Client: The target is a JAB domain-containing protein from Pseudomonadota: MMSFQLAAKQHALEQAPKESCGIVVNDEYYPCLNIADTPEDNFSIHPKDFLRARSKGKLQYIVHSHPLGQPVSEPDIIACKNTKIKWYIYLNTTDEWLIINP

The starting nanobody, numbered sequentially, is: EVQLVESGGGLVQAGGSLGLSCSASGLIFEVVVMGWYRQAPGKQREFVARIWTEENIDYADTVKGRFTISRDNAKNTVYLQMNSLKPEDTAVYYCSSFFINHAEYWGQGTLVTVSS

Predicted complex (target, then binder):
């Protein structure tokens, strides 16, 4: 398990039952505030957290969690494609990682 | 409240040039993807260009080499410089904005007419 995955998992466990979200910059995970209207079912990265974290180097990945082990959704696939970077999704229920390639 | 306002549309002769701009308010401009789409009568809206950073720019194949997208983060403005215009470029041009999986925002559009 890469070091960013350990930090992102810890964040996901702390945020459950809400979805956690964050970004990976220079191999480090930066947690971001989930500002979605229904954060148990969605994520929406707080733009100021995103900007602050991205300023630290090369943006590599978007990371979020599915607290109930939900599969990859169509909106996740579309959003990943639009960002042109790889996404990691942590499944709290199974302790597994899903990967979406753009 | 997010607002996108296009300007610069008009009538231009084939082979000519036209610059469009789109001013954004109510968002953190530095993080958003800004884009241009167009819709000709009787056709679906189609992608023209988008920019996230100077290193993340995309163009539709039909406009590569003729159109240039740029942004000025200090003015919260995105630009589309259109050169070597053809009658096929006639359309309403829409400015768009989105951030990751957030809601996509659209301007009202500006009409560009290219006469032969």
């Amino acid at each position: 398990m890469m070091s960013f995955q350990l930090a992102a998992k810890q964040h996901a466990l702390e945020q459950a039952p809400k979805e956690s979200c964050g970004i990976v910059v220079n191999d480090e995970y930066y947690p971001c505030l989930n500002i979605a209207d229904t954060p148990e079912d969605n994520f929406s990265i707080h733009p100021k957290d995103f900007l602050r974290a991205r300023s630290k180097g090369k943006l590599q990945y978007i990371v979020h969690s599915h607290p109930l082990g939900q599969p990859v959704s169509e909106p996740d696939i579309i959003a990943c494609k639009n960002t042109k970077i790889k996404w990691y999704i942590y499944l709290n229920t199974t302790d597994e990682w899903l990967i979406i390639n753009p | 409240e997010v607002q996108l306002v296009e300007s610069g549309g008009g009538l231009v002769q084939a082979g000519g040039s036209l610059g469009l701009s789109c001013s954004a308010s109510g968002l953190i401009f530095e993080v958003v993807v800004m884009g241009w789409y167009r819709q000709a009568p009787g056709k679906q809206r189609e992608f023209v260009a988008r920019i996230w950073t100077e290193e993340n720019i995309d163009y539709a194949d039909t406009v590569k080499g003729r159109f240039t997208i740029s942004r000025d983060n200090a003015k919260n403005t995105v630009y589309l410089q259109m050169n070597s215009l053809k009658p096929e470029d006639t359309a309403v041009y829409y400015c768009s904005s989105f951030f990751i999986n957030h809601a996509e925002y659209w301007g009202q559009g500006t009409l560009v007419t290219v006469s032969s």

Consultant: All structures and binding effects here come from computation rather than measurement.

Client: Hypothetically, would F99Y make this binder worse at binding the target or better?

Consultant: Better, by prediction. In the binder's CDR3, F99 rests against target I45, P47 and F50. Tyrosine keeps the latter two contacts and hydrogen-bonds to the I45 backbone, so its hydroxyl probably anchors the ring. This becomes the working design.

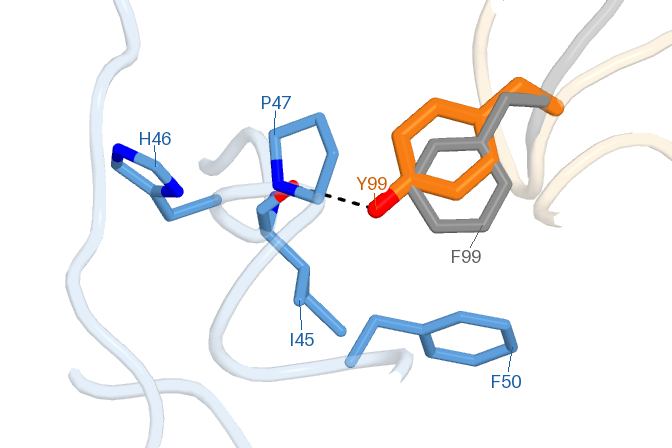
F99Y beside target I45, P47 and F50, with the old side chain gray, the new orange and target residues blue. In every panel, a dashed line is a polar contact in that particular model; a bond that most other predictions lack is treated as absent in the text.

Client: Could N101H weaken the interaction?

Consultant: Yes, it likely weakens it. This CDR3 asparagine hydrogen-bonds to the backbone of target F43. Histidine bonds to target N42 and D76 instead, but binder Y99 and I100 both lose target F50, which may outweigh the gain. N101 stays.

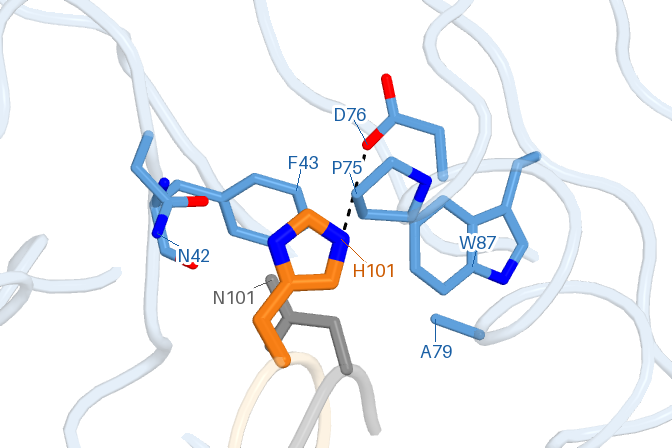
N101H with target N42, F43 and D76.

Client: Assess whether R50P with D58H damages binding.

Consultant: It does; predicted binding suffers badly. In CDR2, R50 lies against target K84, which D58 only grazes. The variant has no reliable pose to explain the loss. Proline might distort the strand, but neither replacement is isolated, and both are dropped.

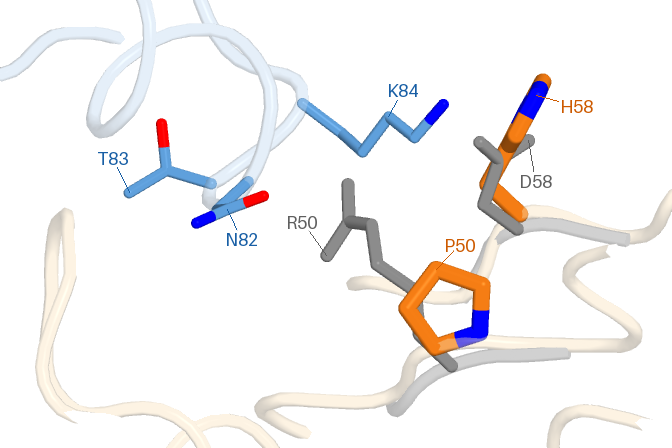
R50P and D58H laid onto the earlier pose, near target N82, T83 and K84.

Client: For my report, what is the expected effect of F98Y?

Consultant: It is expected to diminish binding. F98 in CDR3 touches target N82 and T83, while tyrosine keeps only N82 and gains no hydrogen bond. Binder Y99 also loses target F50. The extra bulk may fit poorly, so F98 remains.

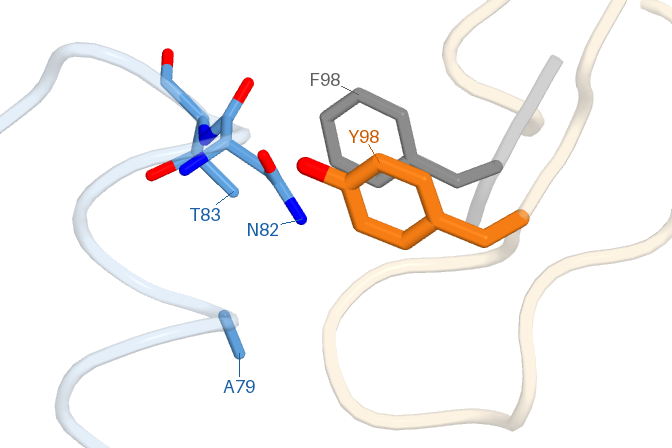
F98Y near target A79, N82 and T83.

Client: Would N101V make binding worse or better?

Consultant: Far worse, in the prediction. Valine's side chain cannot supply asparagine's hydrogen bond to the backbone of target F43. That may matter, though no dependable pose emerges to confirm it. The working design stands.

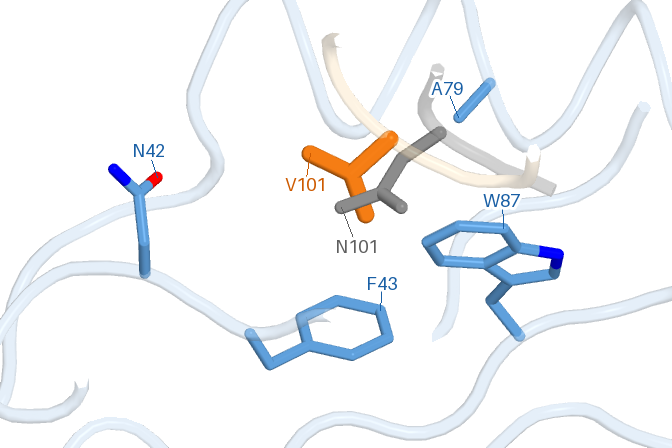
N101V near target N42, F43 and W87.

Client: Could V33I, N101H and H102Q together weaken the interaction?

Consultant: Unlikely; they should strengthen it. In CDR1, I33 reaches target N82 and T83, where valine has no steady contact. H101 trades the bond to target F43 for one to D76, and Q102 preserves the CDR3 bond to target S44. Binder R50 gains a hydrogen bond to target N82. Since N101H alone fares worse, its companions seem to matter, though their shares are unknown. All three join the working design.

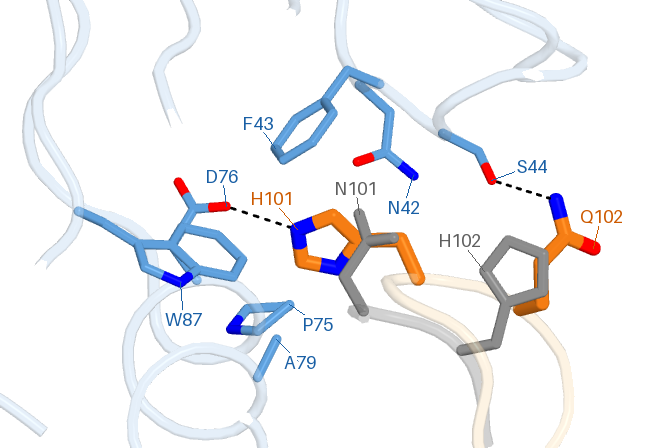
N101H and H102Q with target F43, S44, P75 and D76.

Client: Assess whether E30W with H101K damages binding.

Consultant: It does; modelled binding drops sharply. In CDR1, W30 touches target L51 but lacks E30's backbone hydrogen bond to target R54. K101 forms a salt bridge with target D76 yet leaves P75, and the bonds from binder R50 to target N82 and binder I100 to target S44 vanish. The charge pair apparently cannot compensate, and neither replacement is kept.

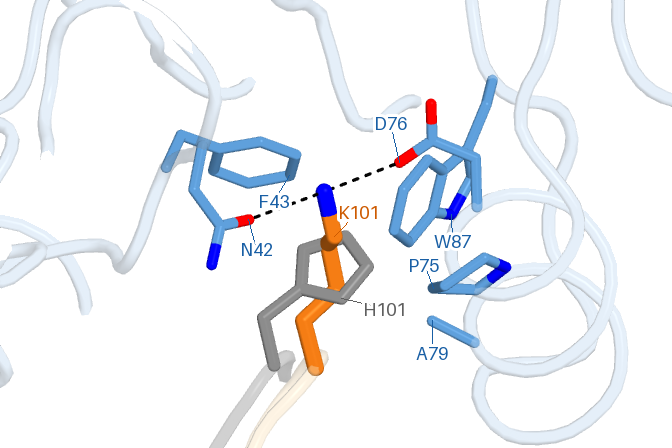
H101K among target N42, F43, D76 and W87.

Client: What is the expected effect of R50L, I57L and F98N together?

Consultant: They are expected to diminish binding. L50 touches target K84 but gives up arginine's hydrogen bond to N82. N98 loses phenylalanine's contact with target A79 and scarcely reaches N82, while CDR2 position 57 only brushes target K84 either way. A looser hold on N82 may be responsible. All three are discarded.

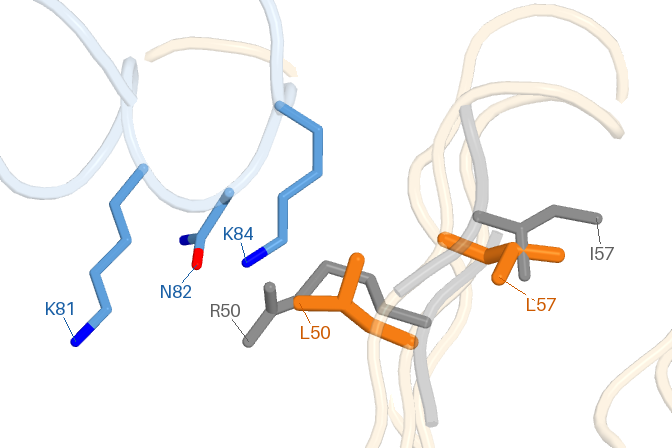
R50L and I57L near target K81, N82 and K84.

Client: Hypothetically, would V32R with W52M make binding worse or better?

Consultant: Better, as predicted. CDR1 position 32 has no steady target contact before or after. In CDR2, methionine retains tryptophan's contacts with target F50, L59 and T83, losing I85. Binder Y99 regains target F50, and binder N56 bonds to the backbone of target T83. A flexible side chain may let its neighbours settle, but the credit belongs to the pair. Both enter the working design.

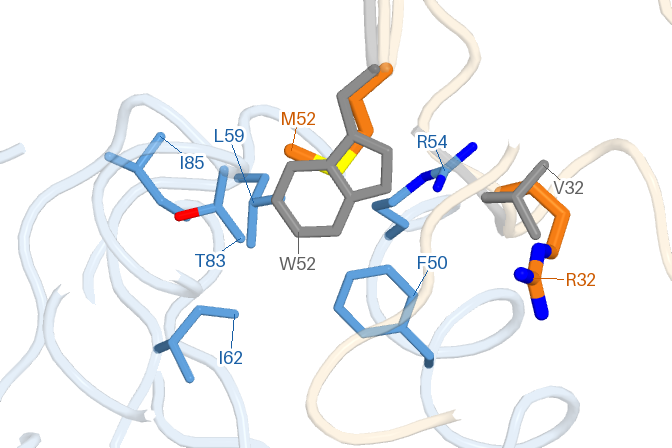
W52M and V32R, with target F50, L59, T83 and I85.

Client: Could F98L, Y99F and H101N together weaken the interaction?

Consultant: Yes, they likely do. L98 loses target A79, F99 loses the hydrogen bond to target I45, and N101 swaps target D76 for the F43 backbone. Binder I100 also loses its bond to target S44. CDR3 seems less well anchored, so none is adopted.

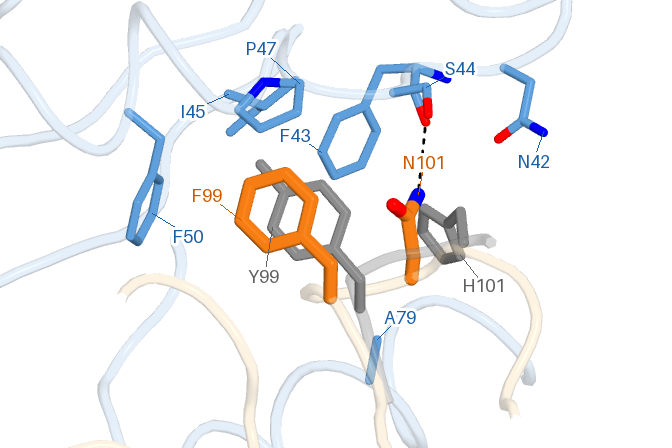
Y99F and H101N with target F43, S44, I45 and F50.

Client: Assess whether I100Y damages binding.

Consultant: It does; computed binding suffers greatly. I100 in CDR3 nestles among target F43, I62, T83 and W87, with a backbone hydrogen bond to S44. Tyrosine retains only F43 and W87, and binder Y99 loses target P47 and F50. The ring is probably too large for this mostly hydrophobic pocket. I100 stays.

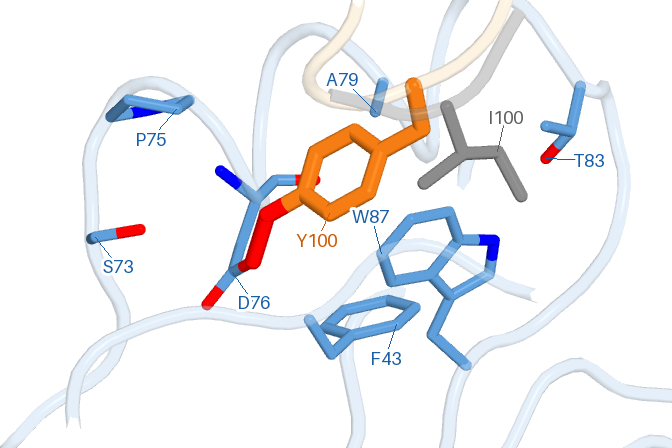
I100Y among target F43, T83 and W87.

Client: What should I expect from E30Y with Y99W?

Consultant: Expect greatly diminished binding. Y30 keeps target L51 but loses the backbone bond to R54. W99 still bonds to target I45, yet its ring keeps only F50 of tyrosine's three neighbours. Either larger residue might unsettle the fit, and both are rejected.

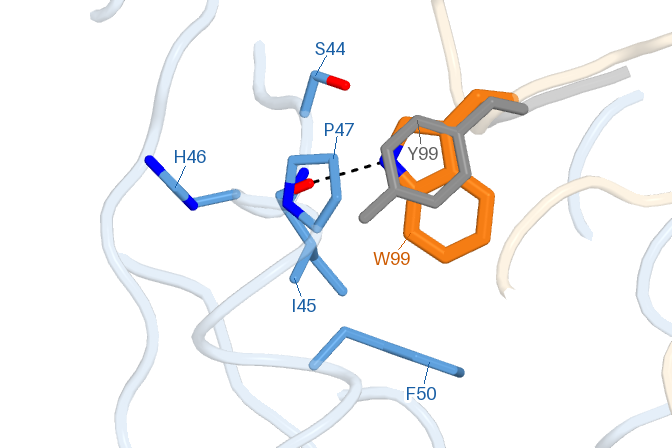
Y99W beside target I45, P47 and F50.

Client: Would N56K make binding worse or better?

Consultant: Worse, by prediction. This CDR2 asparagine hydrogen-bonds to the backbone of target T83, whereas lysine leans on I85. Binder M52 and Y99 also lose target F50. The short polar residue seems to fit better, and it stays.

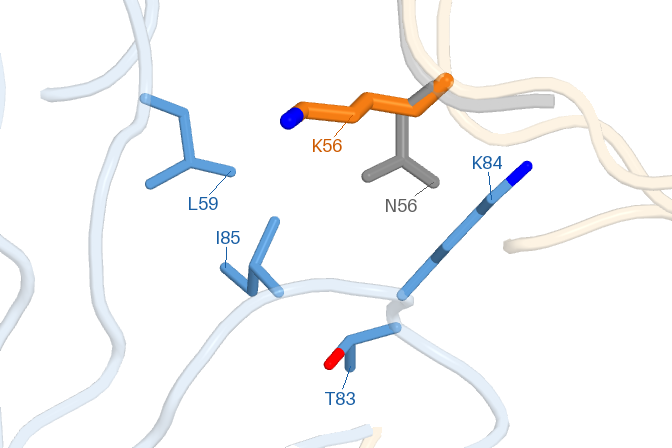
N56K near target T83, K84 and I85.

Client: Could Y99F alone weaken the interaction?

Consultant: Yes, it likely weakens it. The ring still meets target I45 and F50, but P47 and the bond to the I45 backbone are lost, as is binder I100's bond to target S44. This supports an anchoring role for the hydroxyl, so Y99 remains.

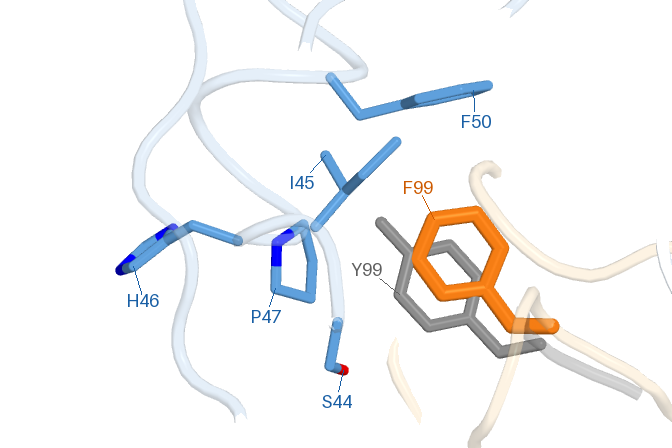
Y99F with target S44, I45, P47 and F50.

Client: Assess whether Y99N damages binding.

Consultant: It does, severely in the model. Asparagine makes no lasting contact where tyrosine spans target I45, P47 and F50. Polarity alone appears insufficient without the ring's reach and surface. The working design is unchanged.

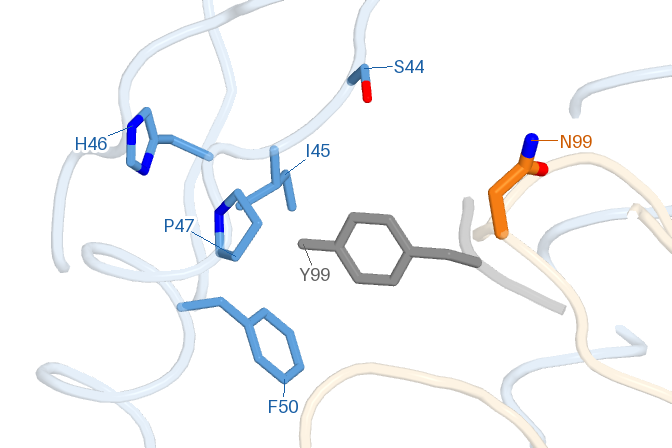
Y99N near target I45, P47 and F50.

Client: What is the expected effect of R50L alone?

Consultant: It is expected to diminish binding greatly. Leucine touches target N82 and K84 but cannot reproduce arginine's hydrogen bond to N82. Binder M52 loses target F50, and binder N56 its bond to target T83. Arginine's long polar side chain may steady CDR2, and it is retained.

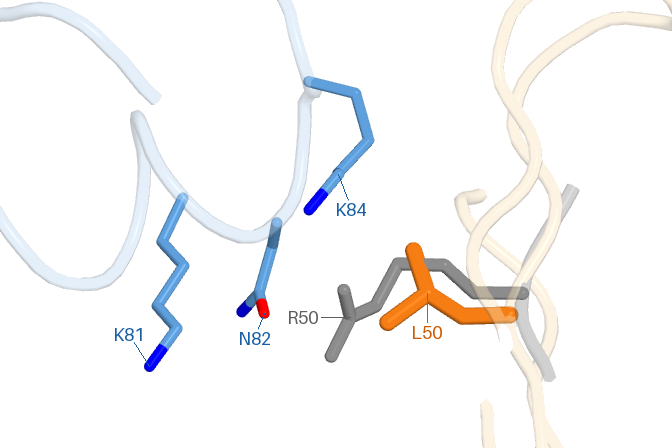
R50L near target K81, N82 and K84.

Client: Hypothetically, would Y99F with H101N make binding worse or better?

Consultant: Far worse, as modelled. F99 lacks the bond to target I45, while N101 abandons target P75 and D76 for a bond to the F43 backbone. The loss exceeds that of Y99F alone, suggesting histidine suits this version of the binder. Neither is kept.

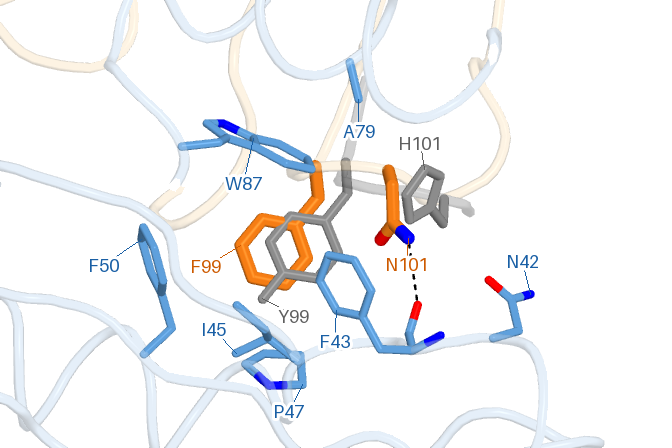
H101N and Y99F with target F43, I45, P47 and F50.

Client: Could F98T weaken the interaction?

Consultant: Unlikely; it should strengthen it. Phenylalanine lies against target A79 and N82, whereas threonine only skims N82. Binder I33 regains target N82, but other contacts fade, including binder N56's bond to target T83. The contacts do not really explain the improvement. T98 joins the working design.

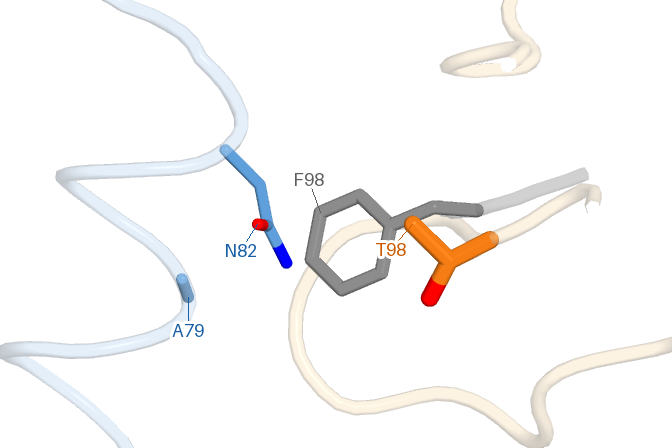
F98T near target A79 and N82.

Client: Which design is best overall?

Consultant: The one carrying V32R, V33I, W52M, F98T, F99Y, N101H and H102Q. It is predicted to bind far better than the start, with a confidently modelled interface.

Its sequence is: EVQLVESGGGLVQAGGSLGLSCSASGLIFEVRIMGWYRQAPGKQREFVARIMTEENIDYADTVKGRFTISRDNAKNTVYLQMNSLKPEDTAVYYCSSTYIHQAEYWGQGTLVTVSS

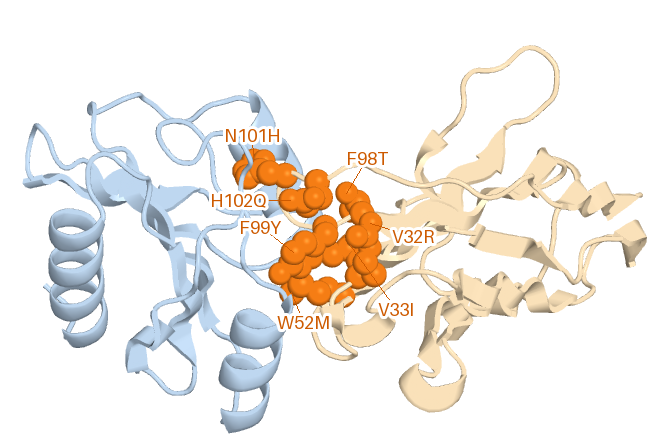
The whole final complex, target pale blue and binder pale orange, with side chains that differ from the start as orange spheres.

Client: What does this target want from a binder?

Consultant: The predictions favor a CDR3 that combines hydrophobic fit with hydrogen bonds along the target's F43 to I45 loop. Binder position 99 wants tyrosine, with its ring against target F50 and its hydroxyl apparently holding the I45 backbone. Position 100 suits isoleucine against target F43 and W87. Histidine at 101 bonds to target D76, though it is favored only alongside other replacements, and glutamine at 102 bonds to target S44. Position 98 does well with a small threonine.

Outside CDR3, the predictions favor arginine at binder position 50 to bond with target N82. Binder V31, I33 and M52 supply hydrophobic contact across target F50, L51 and T83, and binder D58 pairs with target K84.

They disfavor tyrosine at binder positions 98 and 100, phenylalanine or asparagine at 99, valine at 101, leucine at 50 and lysine at 56. Aromatics at 30, tryptophan at 99, lysine at 101 and proline at 50 also fare poorly, but appear only in combinations, so their individual effects remain uncertain.